The starting design was an 84-residue helical minibinder modelled against a Rieske domain-containing protein from Alphaproteobacteria. Every structure and outcome described here was computed, and none was measured in an experiment.

Target sequence: MSESEHVWRAVARVDEVMAGVVLEVAVGNKRVILVRVDGEVVAYQGTCPHQFARLGRGTIADGWLHCPHHRAKFQLTDGTCGPGWDLPALQRHDLRINDGAVHLQDPLE

Starting design: HLHLSKKEFEKYFQIFLEVGRENMNIMMSVIMKLENGEAEEAKEGRKILQEQLRKKLKKEGVKFSDEELRIIVKLSLERIIENQ

In silico complex, binder last:
Amino acid sequence: MSESEHVWRAVARVDEVMAGVVLEVAVGNKRVILVRVDGEVVAYQGTCPHQFARLGRGTIADGWLHCPHHRAKFQLTDGTCGPGWDLPALQRHDLRINDGAVHLQDPLE
Amino acid sequence: HLHLSKKEFEKYFQIFLEVGRENMNIMMSVIMKLENGEAEEAKEGRKILQEQLRKKLKKEGVKFSDEELRIIVKLSLERIIENQ
Repeated sequence: MSESEHVWRAVARVDEVMAGVVLEVAVGNKRVILVRVDGEVVAYQGTCPHQFARLGRGTIADGWLHCPHHRAKFQLTDGTCGPGWDLPALQRHDLRINDGAVHLQDPLE
Repeated sequence: HLHLSKKEFEKYFQIFLEVGRENMNIMMSVIMKLENGEAEEAKEGRKILQEQLRKKLKKEGVKFSDEELRIIVKLSLERIIENQ
């Protein structure tokens, strides 16, 4: 409902999120991935909408996040699904950086 | 007794995937709970997904009993988790 009904939880250090690498974290029972987009940390849903595979086990190549078990891929810049599949975009989660740590809302929106 | 051919189950599995995409927060929570061995904690979410499947199938002119839907949802979730 309002922001006063959640807390900001530190989930990773900023320097743990490396370019070209997918870092998986969790908030409650939801998986989240942290990736670098043009030098900035971005958080997306950690579950692929195709058959709900763990995107944290996926790979990054040429600006695309590839699902580990299927050929579905998503643009890093906005999470939109690449050609060949009619899938929704990955949900982007708000984050905050404070004292070298990435914070996510708990519970996630 | 479930009386679905492999081909028929595949059809309903694909419809269940659509239900999951339309209810992503619930689906993600259920999957994570089941993967953590927290089956009891997943019960509410599974019932919600089952009701959404019932509604979607009804629009397609397909009717299953509550027990048949429960089995379809159970098998679909098992397949999803096996493919993690």

The binder lay mainly across target loops. Binder residues L17 (helix 1), M24, M27 and I31 (helix 2) and I80 (helix 4) surrounded the target's F52. F13 rested on target Q51, and R21 hydrogen-bonded to the backbone of P49 and H50. Helix 2 also met the target's N29, K30, R31 and T47, while the binder's terminal Q84 hydrogen-bonded with F52, R57 and H69.

## Round 1: L17W

Binder L17, in helix 1, packed against the target's Q51 and F52. With tryptophan in its place, predicted affinity fell. No reliable binding pose emerged, so the cause was uncertain, although the larger ring may have lacked room in these surroundings.

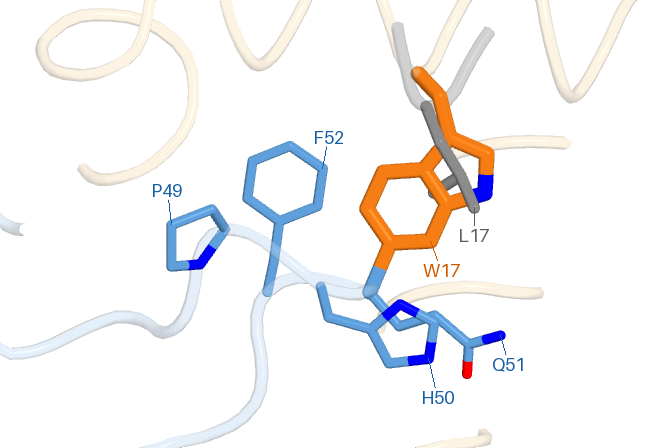
L17W is shown with target P49, H50, Q51 and F52; in the close-ups, old side chains are gray, new ones orange and target residues blue. Dashes in these pictures mark polar contacts in a single prediction; a bond that most other predictions lack is treated as absent in the text.

## Round 2: L17W+R21I+M32W

The same tryptophan was now joined by substitutions at binder R21, which bonded to the target's P49 and H50 backbone, and M32, which lay on N29 and K30 from helix 2. Predicted affinity rose sharply, and this became the best design so far.

W17 spread across target P49, H50, Q51, F52 and W85 and hydrogen-bonded to the P49 backbone. I21 packed against P49, F52 and P88, while W32 covered A26, N29 and R31 and hydrogen-bonded to N29. Binder M28 gained contact with K30, and Q84 lost its bond to H69. Replacing arginine with compact isoleucine may have freed both space and a backbone oxygen for W17, but the gain could be assigned only to the combination.

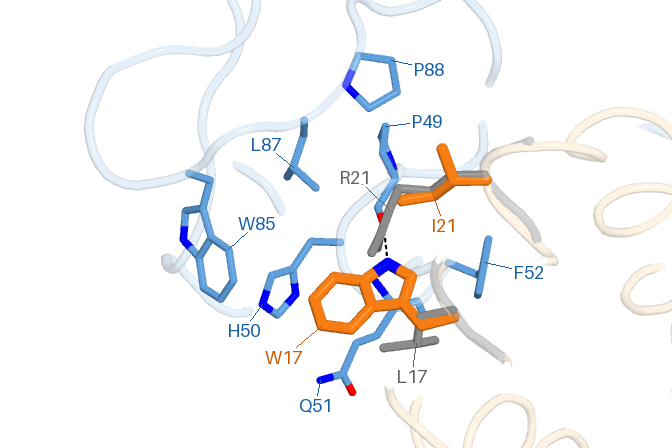
L17W and R21I are shown with target P49, H50, Q51, F52, W85, L87 and P88.

## Round 3: G20R+R79Q+I80V

Binder G20 in helix 1 grazed the target's F52; in helix 4, R79 grazed Q51 and I80 packed on F52. The modelled interaction became much weaker, with no dependable pose. Arginine may have crowded F52, or valine left a gap beside it, but the effects could not be separated.

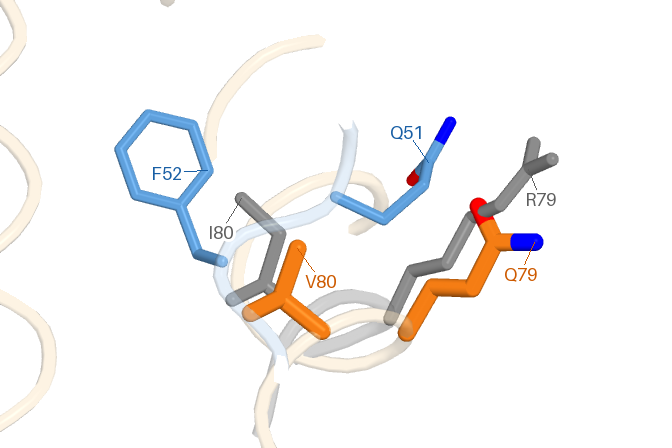
I80V and R79Q are shown with target Q51 and F52.

## Round 4: W17L

Binder W17, which covered the target's P49–F52 loop and W85, was returned to leucine while I21 and W32 stayed. Predicted affinity fell. Leucine reached only Q51 and F52 and could not make the hydrogen bond to P49. Tryptophan therefore contributed in this background despite its result in round 1, suggesting that it depended on one or both accompanying substitutions.

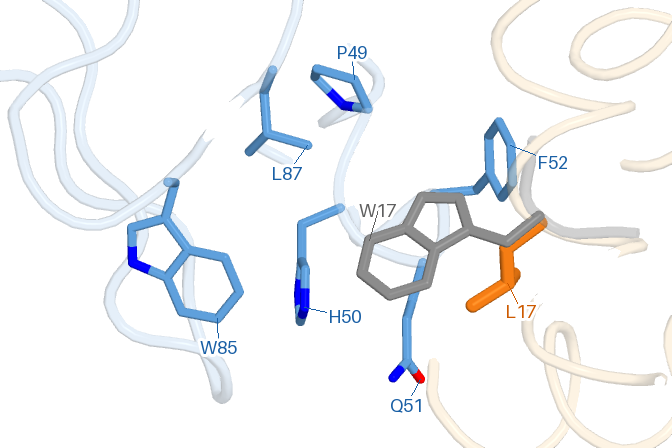
W17L is shown with target P49, H50, Q51, F52, W85 and L87.

## Round 5: F64Y

F64 sat in a binder loop and had no consistent contact with the target. Adding a hydroxyl to its ring strengthened the modelled interaction, and Y64 was carried forward. The tyrosine made no lasting target contact either, so the interface offered no explanation.

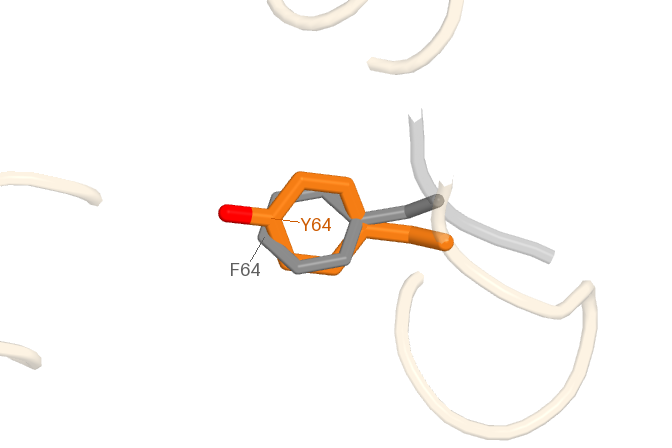
F64Y is shown, with no target residue near enough to be drawn.

## Round 6: E35Q

In helix 2, binder E35 formed a salt bridge with the target's R31. Exchanging the acid for an amide lowered predicted affinity. Q35 still hydrogen-bonded to R31, but binder M28 lost a contact with target Q45. Since glutamine is about the same size as glutamate, the missing negative charge was the likely cause.

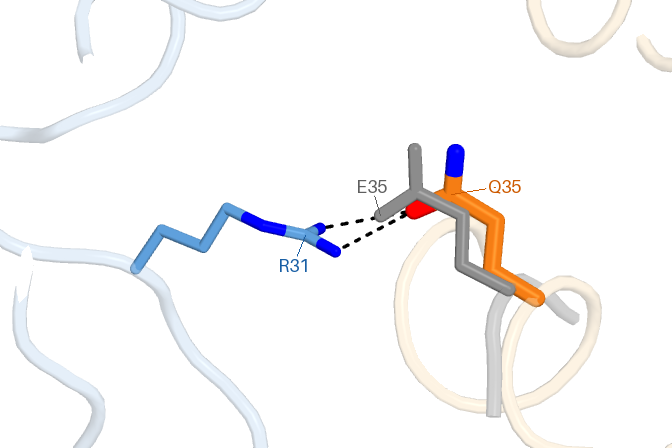
E35Q is shown with target R31.

## Round 7: W17Y+M27I+Q84R

Binder W17 bonded to the target's P49 backbone and packed on H50, Q51, F52 and W85. M27 lay against F52, and Q84 hydrogen-bonded with F52 and R57. Replacing all three produced a large fall in predicted affinity and left the pose uncertain. Tyrosine lacks tryptophan's ring NH, and R84 would bring positive charge near R57; either might have mattered, though neither was tested alone.

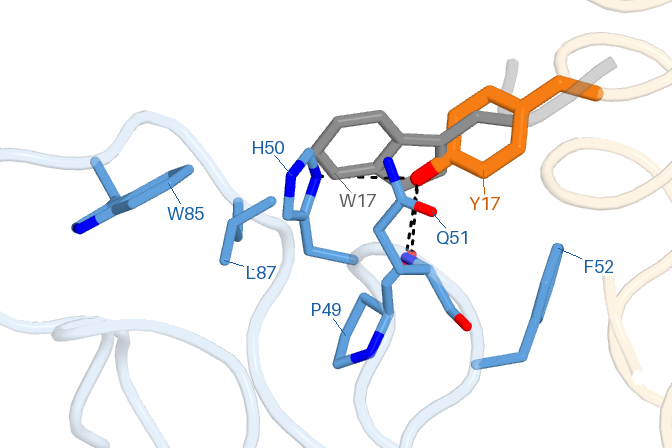
W17Y is shown with target P49, H50, Q51, F52, W85 and L87.

## Round 8: F13M+E38W+N83G

Binder F13 packed on the target's Q51, while loop residue E38 and helix 4 residue N83 only brushed N29 and H69, respectively. The modelled interaction weakened greatly.

M13 had no stable target contact, and W38 remained marginal. Binder W17 lost its P49 bond and H50 packing, and M28 lost Q45. New hydrogen bonds, from the G83 backbone to H69 and from Q84 to the R54 backbone, apparently did not compensate. Helix 1 seemed to have loosened, although no single substitution could be blamed.

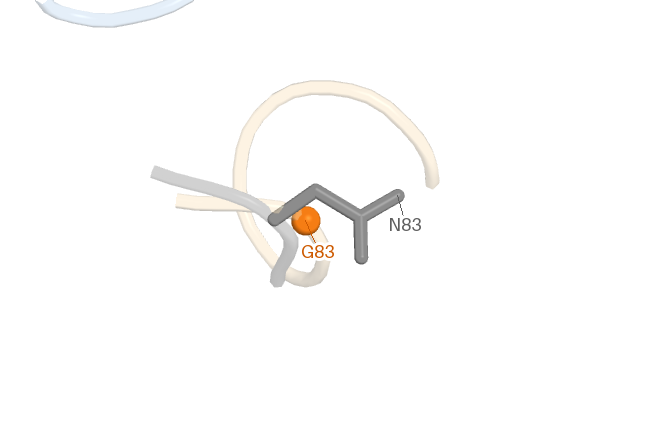
N83G is shown, with no target residue near enough to be drawn.

## Round 9: N36D

Binder N36, at the end of helix 2, made only glancing contact with the target's R31. With aspartate there, predicted affinity dropped steeply. No trustworthy pose was obtained, and the earlier contacts did not explain the loss, since an acid near an arginine might have been expected to help.

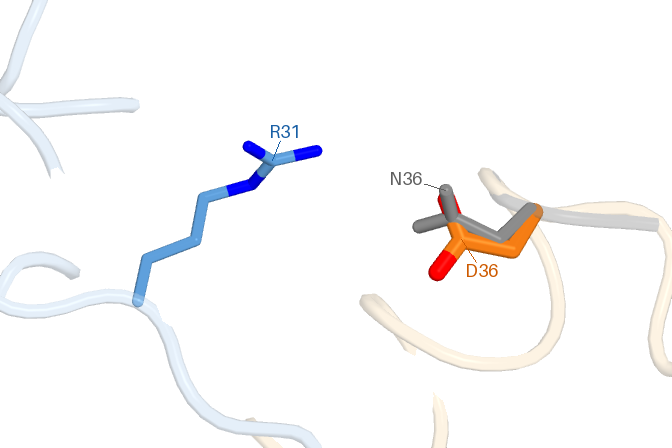
N36D is shown with target R31, the variant overlaid on the earlier design's pose.

## Round 10: M28Y

From helix 2, binder M28 packed against the target's K30, Q45 and T47. Tyrosine made the modelled interaction far weaker, and the binder could not be placed with confidence. A rigid ring probably fitted poorly where flexible methionine had followed the target's surface.

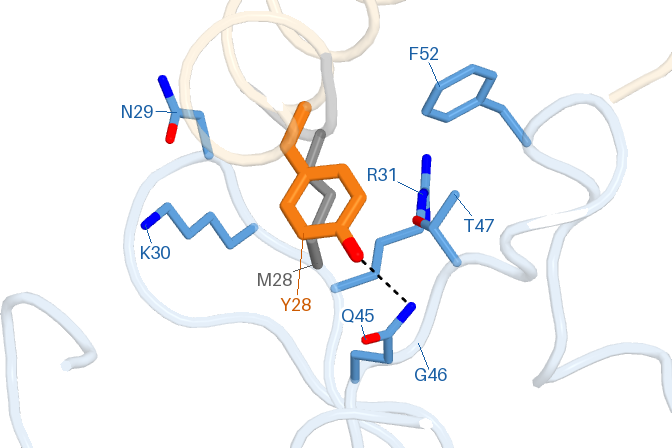
M28Y is shown with target N29, K30, R31, Q45, G46, T47 and F52.

## Round 11: M24I

Binder M24, also in helix 2, lay against the target's P49 and F52. Predicted affinity fell heavily on changing it to isoleucine, and no reliable pose remained. Both residues are hydrophobic, so shape was the likelier issue: isoleucine branches near the backbone and has a shorter reach.

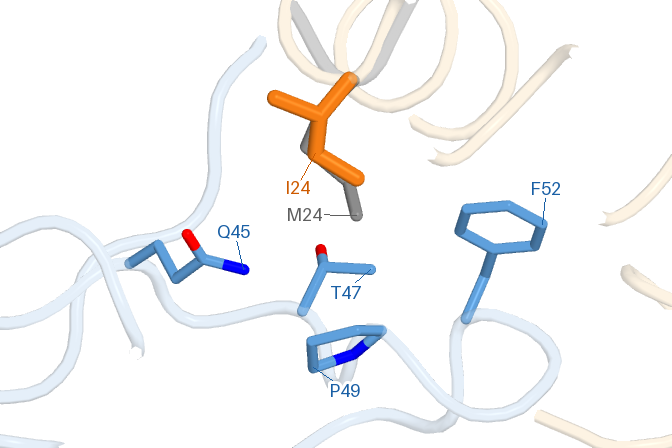
M24I is shown with target Q45, T47, P49 and F52.

## Round 12: E38K

This substitution reversed the charge of binder E38, a loop residue in faint contact with the target's N29. Predicted affinity rose, and K38 entered the best design so far. Lysine likewise only skimmed N29, leaving the improvement unexplained by direct contacts.

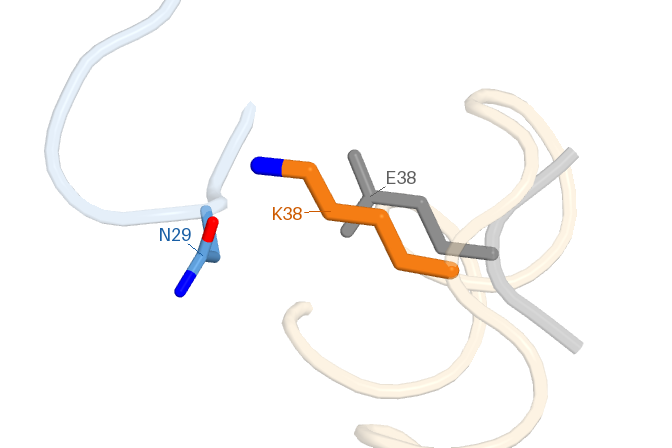
E38K is shown with target N29.

## Round 13: M28S

Binder M28, packed on the target's K30, Q45 and T47, was this time replaced by small, polar serine. The result was a much weaker modelled interaction without a well-defined pose. Serine probably left the space unfilled. Together with round 10, this suggested a need for both the length and the flexibility of methionine.

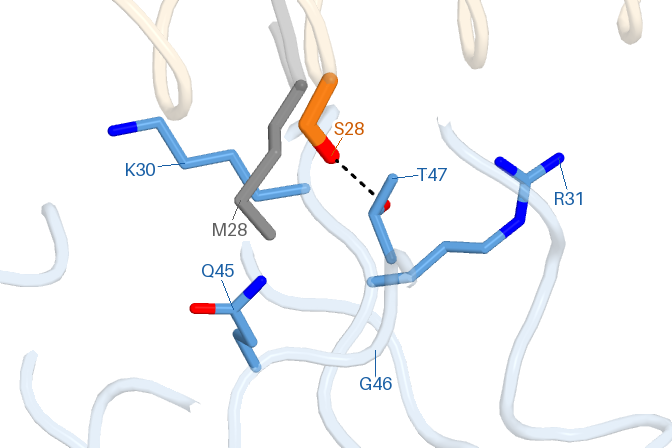
M28S is shown with target K30, R31, Q45, G46 and T47.

## Round 14: F13I+E35R+R79N

Binder F13 rested on the target's Q51, R79 lightly touched the same residue, and E35 paired with R31. Predicted affinity fell a long way, and no convincing pose was found. Repulsion between R35 and target R31 would fit round 6, but losing the F13 ring or changing R79 could also have contributed.

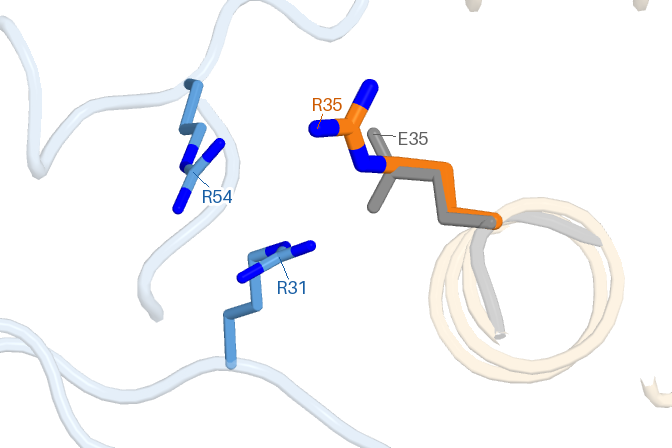
E35R is shown with target R31 and R54, the variant overlaid on the earlier design's pose.

## Round 15: E35D

Binder E35, the salt-bridge partner of the target's R31, was shortened by one carbon. The modelled interaction grew stronger, and D35 was kept. Aspartate packed against R31 and formed salt bridges with both R31 and R54, while binder Q84 gained a hydrogen bond to R31. The shorter side chain probably held the charge where both arginines could reach it.

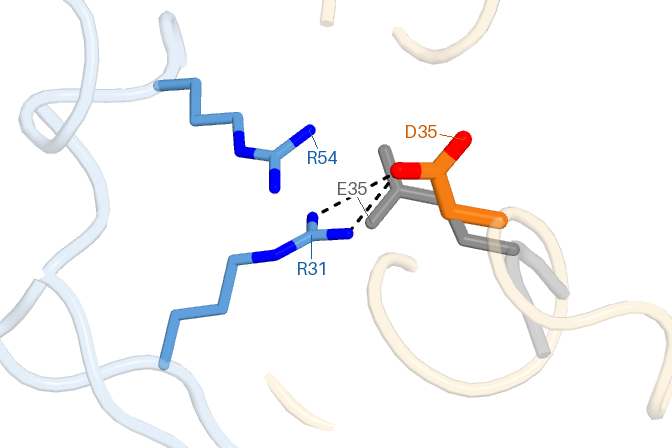
E35D is shown with target R31 and R54.

## Round 16: F13L+M27D+M28W

These binder positions all packed against the target: F13 on Q51, M27 on F52, and M28 on K30, Q45 and T47. A large drop in predicted affinity followed, with no credible pose. Burying an acid beside F52 would be costly, and tryptophan may have fitted as poorly as tyrosine at position 28, but individual effects were unresolved.

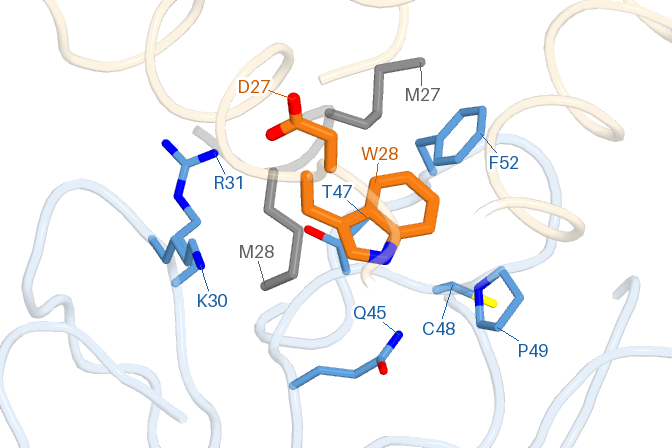
M28W and M27D are shown with target K30, R31, Q45, T47, C48, P49 and F52, the variant overlaid on the earlier design's pose.

## Round 17: M27I

Binder M27, which lay against the target's F52, was now changed to isoleucine on its own. Predicted affinity was essentially unchanged, and methionine was retained. I27 still packed on F52, and binder W32 gained contact with K30. This position seemed more tolerant of branching than position 24, which pointed to W17Y or Q84R as the likelier cause of the loss in round 7.

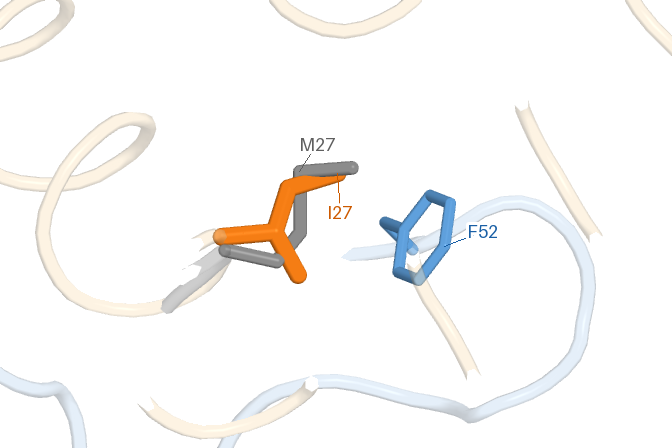
M27I is shown with target F52.

## Round 18: M27E+S29D+D35Y

In helix 2, binder M27 packed on the target's F52, S29 grazed N29 and K30, and D35 bridged R31 and R54. The modelled interaction was far weaker, and its pose could not be established. The combination put a charge beside F52 and removed the acid from the arginines, both plausible penalties, while the part played by S29D was unknown.

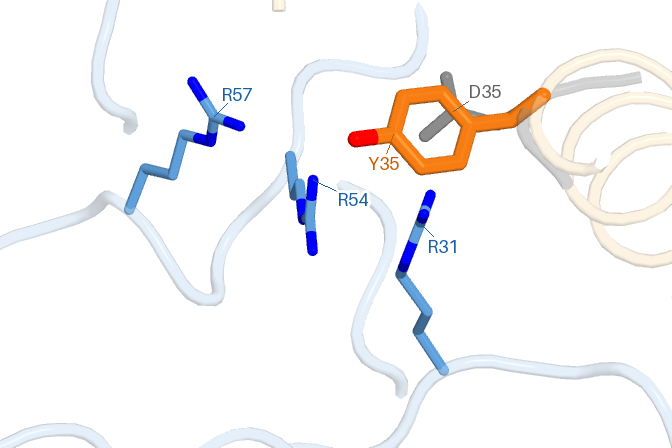
D35Y is shown with target R31, R54 and R57, the variant overlaid on the earlier design's pose.

## The final design and the target's preferences

The best design overall came from round 15 and carried L17W+R21I+M32W+E35D+E38K+F64Y. Its interface was confidently modelled, and its predicted affinity was far above that of the starting design.

Final design: HLHLSKKEFEKYFQIFWEVGIENMNIMMSVIWKLDNGKAEEAKEGRKILQEQLRKKLKKEGVKYSDEELRIIVKLSLERIIENQ

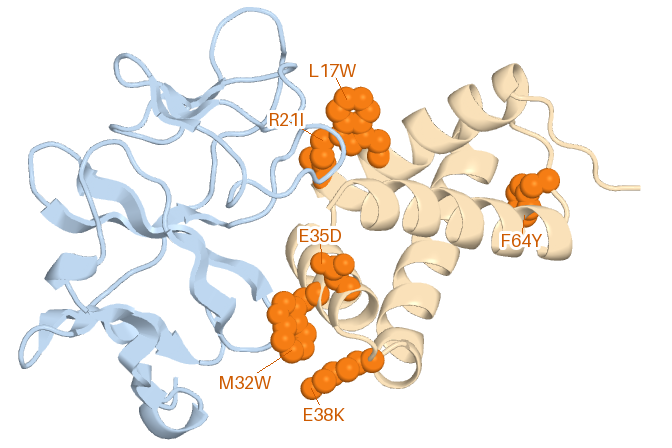
The final complex is shown with the target in pale blue, the binder in pale orange and the side chains that differ from the start as orange spheres.

The predictions favoured a hydrophobic surround for the target's F52, supplied by binder W17, I21, M24, M27, I31 and I80. Tryptophan at position 17 added broad packing and a bond to the P49 backbone, but helped only in the company of I21 and W32, the latter lying on target N29 and R31. Methionine was preferred at position 24 and at position 28, where it fitted against K30, Q45 and T47, whereas position 27 also accepted isoleucine.

On the polar side, the models favoured an acid at binder position 35, especially aspartate, facing target R31 and R54. F13 on Q51, N25 on K30, K33 on N29 and the hydrogen bonds of Q84 completed the interface, though none was tested alone. K38 and Y64 raised predicted affinity for reasons the contacts did not reveal.

The predictions argued against isoleucine at binder position 24, a ring or a very small residue at 28, loss of the negative charge at 35, and aspartate at 36. Charged side chains beside the target's F52 and replacements for binder F13 also looked unfavourable, although that evidence came only from combined substitutions.